Mutations in a minibinder against a SnoaL-like protein

The starting design was a 68-residue, three-helix minibinder set against a SnoaL-like domain-containing protein from Alphaproteobacteria. Nothing was tested at the bench, and all structures and binding effects here are model predictions.

Target sequence: MTMKIAQAVFALILMGTGTALADTKVLDRHGVTIKAGDLEGVMADYAPDAVVVTPPGAMSPTGVFAGKDVRKLFAILTNKENNPAVRTMETRYVKVNADTTIMHWVQHKGTPKQVSGHDVFVIRGGKILFQTVSIDPPKK

Starting binder sequence: SEEDEPIEFESEEERKEFIKTAENILKEVDFSPENRKELEEAVENAKKNGLKRGPSRKVRRLLAFMGL

Computed backbone of the complex, before any changes:
Amino acid sequence: MTMKIAQAVFALILMGTGTALADTKVLDRHGVTIKAGDLEGVMADYAPDAVVVTPPGAMSPTGVFAGKDVRKLFAILTNKENNPAVRTMETRYVKVNADTTIMHWVQHKGTPKQVSGHDVFVIRGGKILFQTVSIDPPKK
Amino acid sequence: SEEDEPIEFESEEERKEFIKTAENILKEVDFSPENRKELEEAVENAKKNGLKRGPSRKVRRLLAFMGL
């Protein structure tokens, strides 16, 4: 009786964590391919109709990247000459529902150059459908 | 004000990397006029003022999208 109850609880835990691990594998690969300068590897994890929304005025006037613009965004970001701060980036994930994961990030942690923020990712079938980028305001 | 303050470069290598990175990004990215001016001024300061006048936190936040 006790062993059957423990087996059922164990199976439920594994099933839940298995889904979380699949989404984190996509996001870990995203980080790896960005750092490697591997544009095709980055794009392989995006759905063909994916949308990325960034703060307006920074990377583009509206901050919205859709269709062909997603590839243009990541062509800029995977050029290693454009992205030295990525080497300092630390991340952690918070899964908030079946499809949605928050990636908290910090660059240059513990220095006067520190910048932080978070992305919200919607992932279905191992593909990123939607991503937002938010940058934290300056700290007190 | 505090976000606008220059943050010194730690080395010539960091300064040269910033100048190269920022100049490449200015060619490729469609910044707003205001943000373009901010980044251009930061590059000019880096070229003219040695290590003392590195990009402010405001400018660093403008460039923070690069790993996402």

Helix 3 and the binder's tail laid Ala64, Phe65, Met66 and Leu68 on a hydrophobic surface that included target Met59, Leu77, Trp105, Val133 and Ile135. Helix 1 ran along target Glu81, Asn82 and Pro84, while binder Glu10 and Glu14 formed salt bridges with target Lys113. Each mutant of the binder was built on the working design, the best up to that point, and compared with it.

The first mutant had tyrosine in place of Glu3 and proline in place of Phe65, and was predicted to be neutral. Tyr3 touched target Pro138 as the glutamate had. Pro65, in helix 3, kept target Met59 and Ile135 but lost Pro55, Ala58 and Val133. The contacts did not explain why this cost so little, and neither mutation was kept.

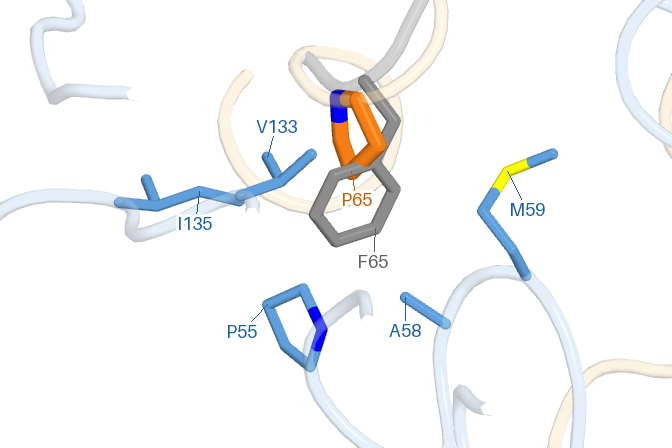
Proline in place of Phe65 near target Met59 and Ile135, with the old side chain gray, the new one orange and target residues blue. Only one of the repeated predictions is pictured each time, with dashes for its possible hydrogen bonds; only those that persist from model to model count as bonds in the text.

With tyrosine in place of Glu10 and valine in place of Arg61, computed binding went down. Glu10 had paired with target Lys113, and Arg61 had lain across target Val115, Ile135 and Pro138 while hydrogen bonding to the Asp136 backbone. The mutant could not be placed reliably, but neither replacement could supply the old charge.

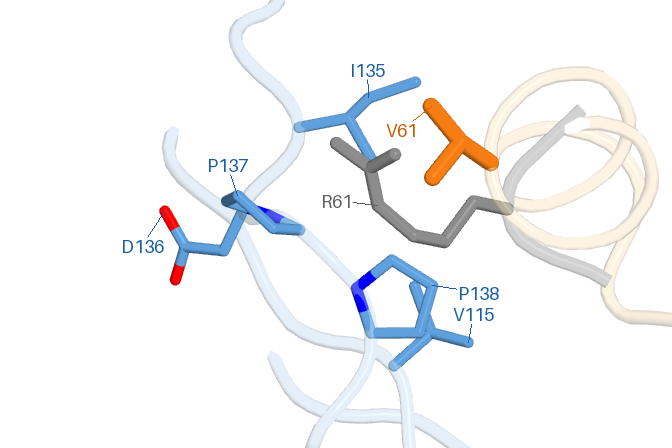
Valine in place of Arg61, with target Val115 and Ile135 through Pro138.

Isoleucine in place of Asn24 and methionine in place of Leu68 made predicted binding weaker. Asn24 had hydrogen bonded to target Glu81, which an isoleucine side chain cannot do, and Leu68 had rested against target Met89, Trp105 and Val133. The new pose was too uncertain to show what survived.

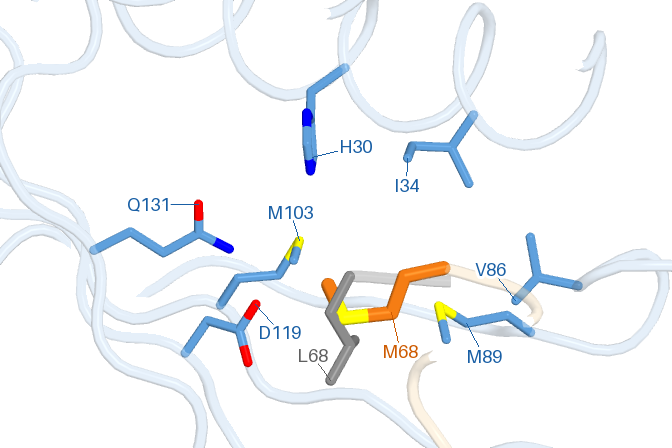
Methionine in place of Leu68, near target His30, Met89 and Met103.

Predicted affinity fell sharply with histidine in place of Glu10 and arginine in place of Glu28. The glutamates had provided a salt bridge to target Lys113 and a hydrogen bond to target Asn82, respectively. No dependable pose emerged, and losing either acid could have been responsible.

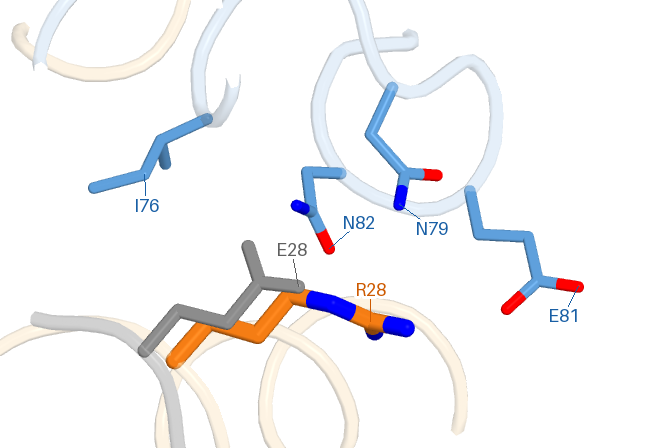
Arginine in place of Glu28, beside target Ile76, Asn79, Glu81 and Asn82.

Glycine in place of Glu14, combined with alanine in place of Ser32, was disfavored by the calculation. The mutations removed another partner of target Lys113 and altered a loop residue that had bonded, backbone to backbone, with target Gly57. Flexible glycine may also have loosened helix 1, though the pose was unresolved.

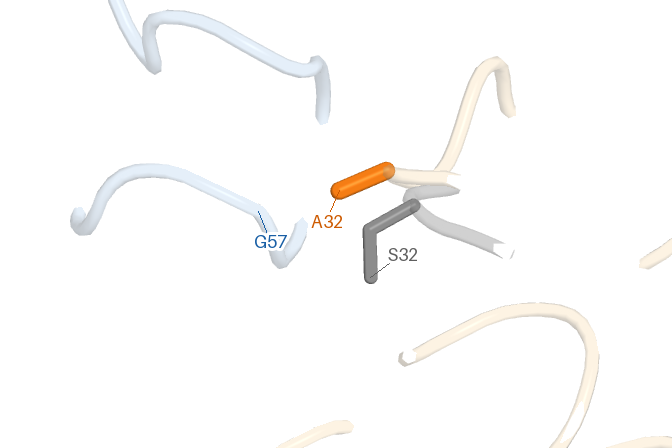
Alanine in place of Ser32, next to target Gly57.

Aspartate in place of Glu17 and glutamine in place of Asn35 were together predicted to be deleterious. Glu17 had touched target Pro84 and paired with Arg87, while binder Asn35 had reached from helix 2 to the target Gly57 backbone. Both mutations kept the functional group but changed its reach, so distance may have mattered, although there was no trustworthy pose to check.

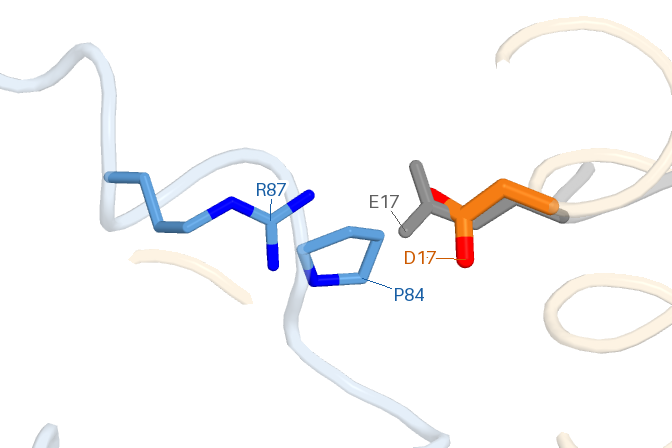
Aspartate in place of Glu17, with target Pro84 and Arg87.

Leucine in place of Phe65 and lysine in place of Leu68 left computed binding about level. The smaller Leu65 retained target Pro55, Met59 and Ile135. Lys68 left the hydrophobic surface and hydrogen bonded to the backbone of target Ile76, Asn79 and Asn82, perhaps offsetting the lost packing. The starting sequence remained the working design.

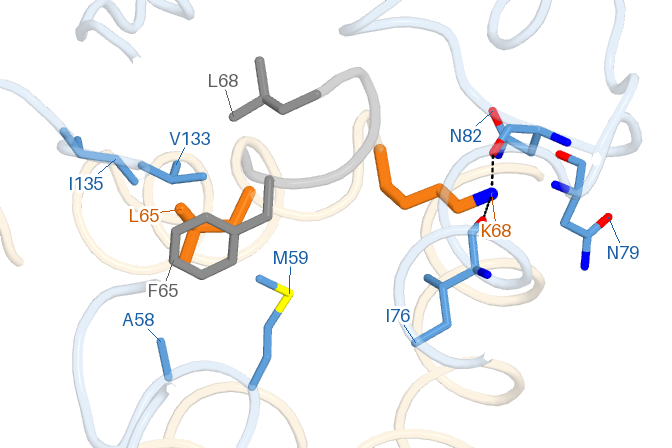
Leucine in place of Phe65 and lysine in place of Leu68, with the old binder overlaid on the new pose near target Met59, Ile76, Asn79 and Asn82.

With threonine in place of Ser32 and phenylalanine in place of Met66, predicted affinity rose greatly. Phe66, in helix 3, kept the methionine's contacts with target Met59, Leu77 and Asn82, gave up Asn83 and added Ile76. Thr32 lost the backbone bond to target Gly57 and only grazed the surface. A rigid ring plausibly suited the hydrophobic patch better than a flexible chain, but the two effects were not separated. Both mutations entered the working design.

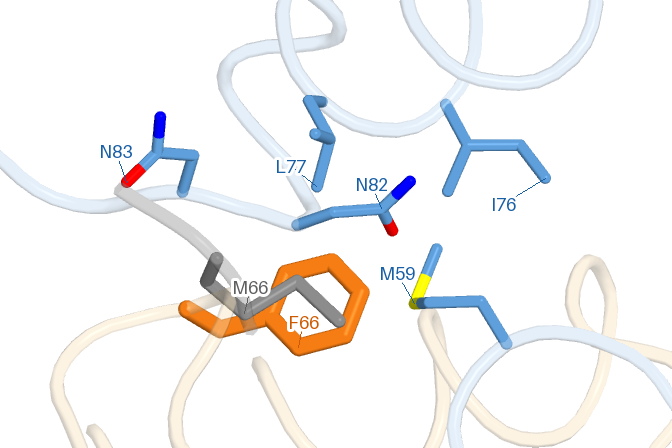
Phenylalanine in place of Met66, among target Met59, Ile76, Leu77, Asn82 and Asn83.

Valine in place of Ile7 and lysine in place of Glu28 made predicted binding much weaker. Ile7 had touched target Pro112 and Lys113, and Glu28 had by now settled against target Ile76, bonding to Asn79 and Asn82. The mutant's placement was uncertain. Both positive replacements for Glu28 had fared badly, suggesting a need for a hydrogen bond acceptor, though each came with another mutation.

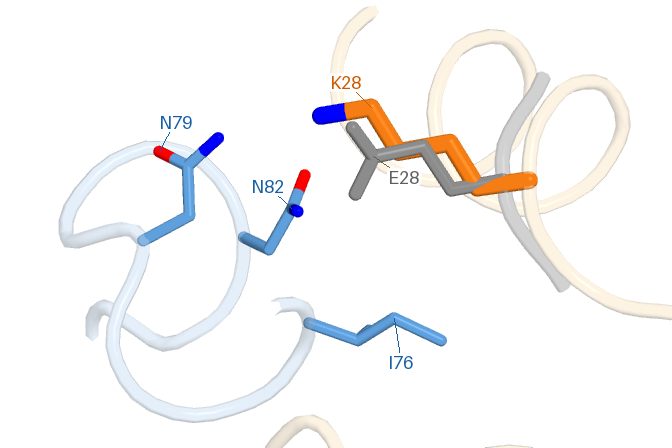
Lysine in place of Glu28, near target Ile76, Asn79 and Asn82.

Computed binding went up with phenylalanine in place of Ala64. The alanine's methyl group had reached only target Ile135, whereas the ring also met Pro55, Trp105 and Val133, and the backbone bond to target Gln107 survived. The larger side chain probably filled unused hydrophobic space beside helix 3. This mutation was carried forward.

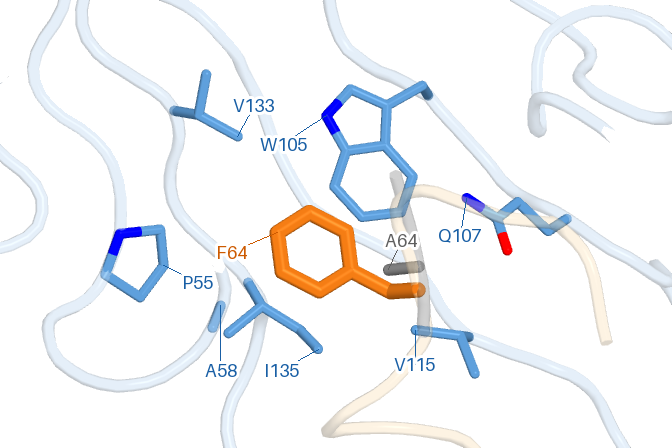
Phenylalanine in place of Ala64, with target Pro55, Trp105, Gln107, Val133 and Ile135.

Leucine in place of Ile25 was strongly disfavored by the calculation. Either side chain touched target Asn82 from helix 1, but the binder shifted, and its Glu28 lost the hydrogen bond to target Asn79. The local contact did not account for so large an effect, which may have come from the repositioning.

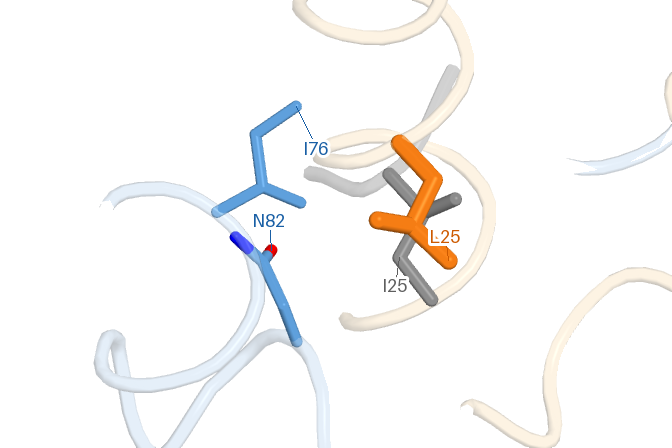
Leucine in place of Ile25, beside target Ile76 and Asn82.

Glutamine in place of Phe31 sent predicted affinity steeply down. The ring had only brushed target Gly57 and Ala58, and the glutamine gained a hydrogen bond to the Ala58 backbone. However, binder Glu28 lost target Asn79, and binder Thr32 lost a recently gained contact with target Pro61. Phe31 may have mattered chiefly by supporting its own loop.

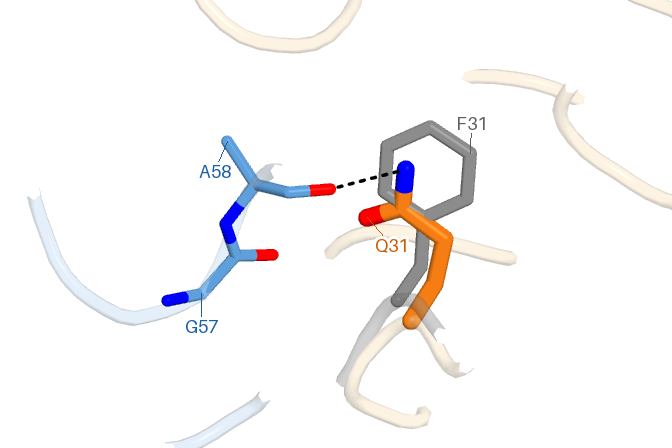
Glutamine in place of Phe31, next to target Gly57 and Ala58.

Glutamate in place of Val29 was predicted to be highly deleterious. This loop valine had sat against target Met59 and Ile76. The model found no convincing arrangement for the mutant, but the cost of burying a charge against two nonpolar side chains was a likely cause.

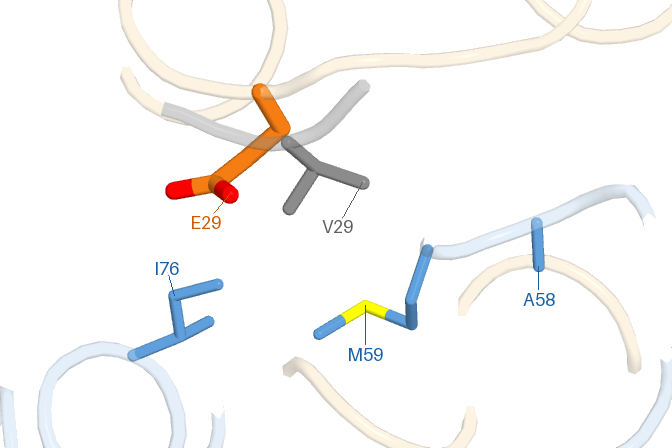
Glutamate in place of Val29, near target Ala58, Met59 and Ile76.

With isoleucine in place of Thr21 and leucine in place of Ile25, predicted binding was stronger. Both positions still touched target Asn82, Ile21 added target Pro84, and binder Glu17 gained a hydrogen bond to the target Ala85 backbone. Since Leu25 alone had been strongly disfavored, Ile21 made the difference in this pairing, perhaps by offering the proline ring a nonpolar partner. Ile21 was not tried without Leu25, and both were kept.

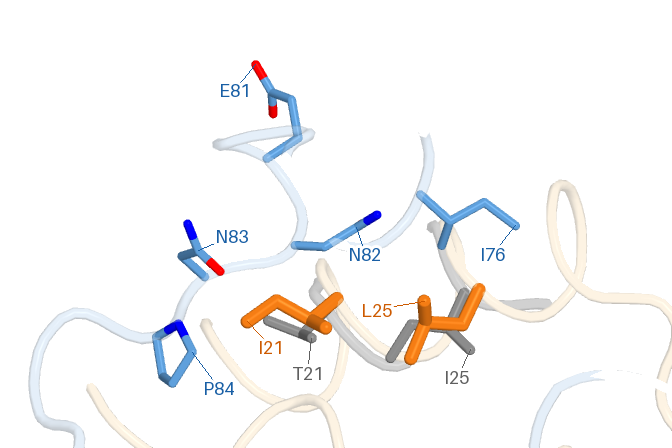
Isoleucine in place of Thr21 and leucine in place of Ile25, along target Ile76 and Glu81 through Pro84.

Methionine in place of Ile21 brought computed binding down sharply. Met21 still touched target Asn82 and Pro84 and added Glu81, but the pose moved. The binder lost its bonds to target Ala85 and Asn79, and its Phe64 left target Trp105. The longer, unbranched chain may have seated helix 1 differently at the expense of contacts elsewhere.

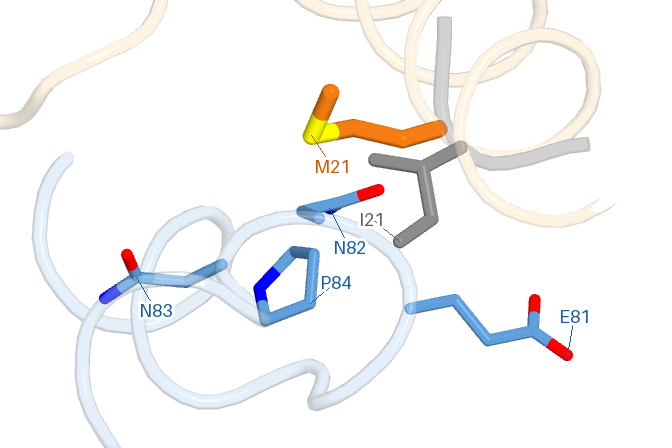
Methionine in place of Ile21, with target Glu81 through Pro84.

Predicted affinity fell with arginine in place of Glu10 and lysine in place of Arg57. Position 57, in helix 3, skimmed target Pro112 and Gln114 either way. Arg10 lost the salt bridge to target Lys113 and found no stable partner, making the charge reversal the likelier cause, though it was not isolated.

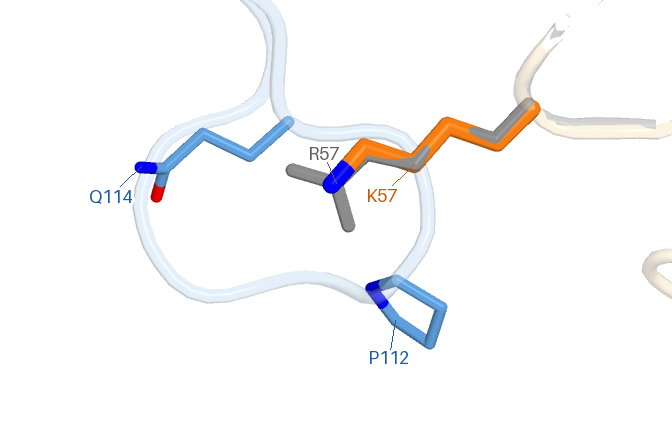
Lysine in place of Arg57, near target Pro112 and Gln114.

Lysine in place of Leu68, this time alone, made predicted binding far weaker. In the working design, Leu68 lay only loosely by target Pro84, His108 and Lys113. Lys68 made no lasting contact, unlike in the earlier neutral mutant, and binder Glu17 and Ile21 both came away from target Pro84. The cost may therefore have arisen indirectly, at helix 1.

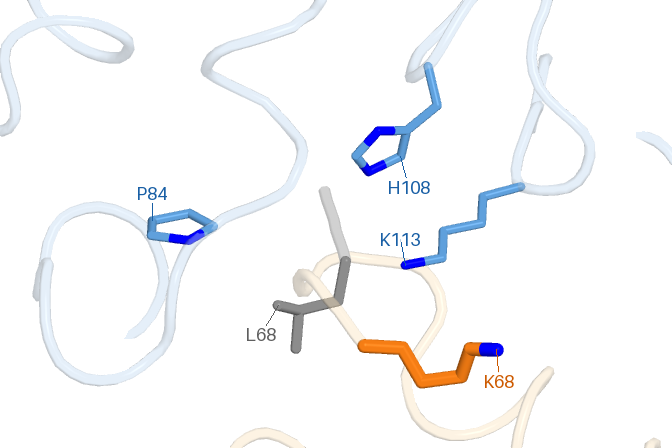
Lysine in place of Leu68, with target Pro84, His108 and Lys113.

Tyrosine in place of Phe66, together with leucine in place of Gly67, was heavily disfavored by the calculation. Tyr66 kept target Ile76 and Leu77 but lost Met59 and Asn82, and Leu67 lacked the glycine's backbone bond to target His108. The binder also shifted, breaking the salt bridge from its Glu10. Either the added hydroxyl or the added bulk in the tail could have been hard to accommodate.

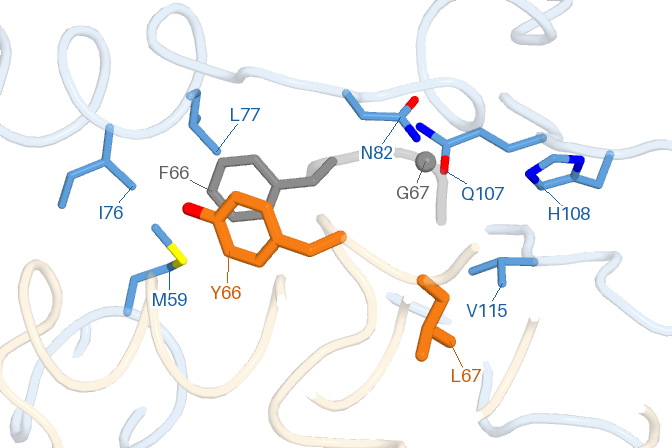
Tyrosine in place of Phe66 and leucine in place of Gly67, near target Met59, Ile76, Leu77 and His108.

The best design overall carried Ile21, Leu25, Thr32, Phe64 and Phe66. Its predicted binding was far stronger than that of the starting design, and its interface was modelled with confidence.

Final binder sequence: SEEDEPIEFESEEERKEFIKIAENLLKEVDFTPENRKELEEAVENAKKNGLKRGPSRKVRRLLFFFGL

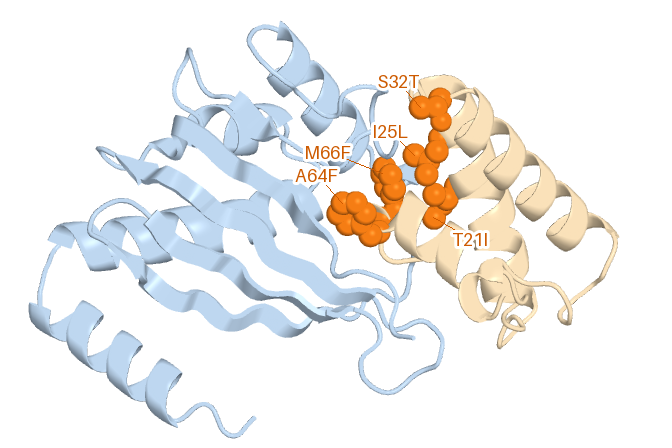
The whole final complex, with the target pale blue, the binder pale orange and the side chains that differ from the start as orange spheres.

Against this target, the predictions favor an aromatic cluster at the end of helix 3. Binder Phe64 covers target Pro55, Trp105, Val133 and Ile135, and binder Phe66, which arrived together with Thr32, covers target Met59, Ile76 and Leu77. Binder Phe65 lies between them, though its position tolerated smaller residues in early double mutants. Elsewhere on the binder, the predictions favor isoleucine at 21 against target Pro84, nonpolar valine at 29 against target Met59 and Ile76, and phenylalanine at 31. Less directly, from paired mutations, they support keeping binder Glu28 by target Asn79 and Asn82, acids at 10 and 14 by target Lys113, and a long arginine at 61 reaching the target Asp136 backbone.

The calculations argue against glutamate at binder position 29, glutamine at 31, methionine at 21, Leu25 without Ile21, and lysine at 68 in the final design. Positive charge at 10 or 28, and Tyr66 with Leu67, also look unfavorable, although those were seen only in double mutants.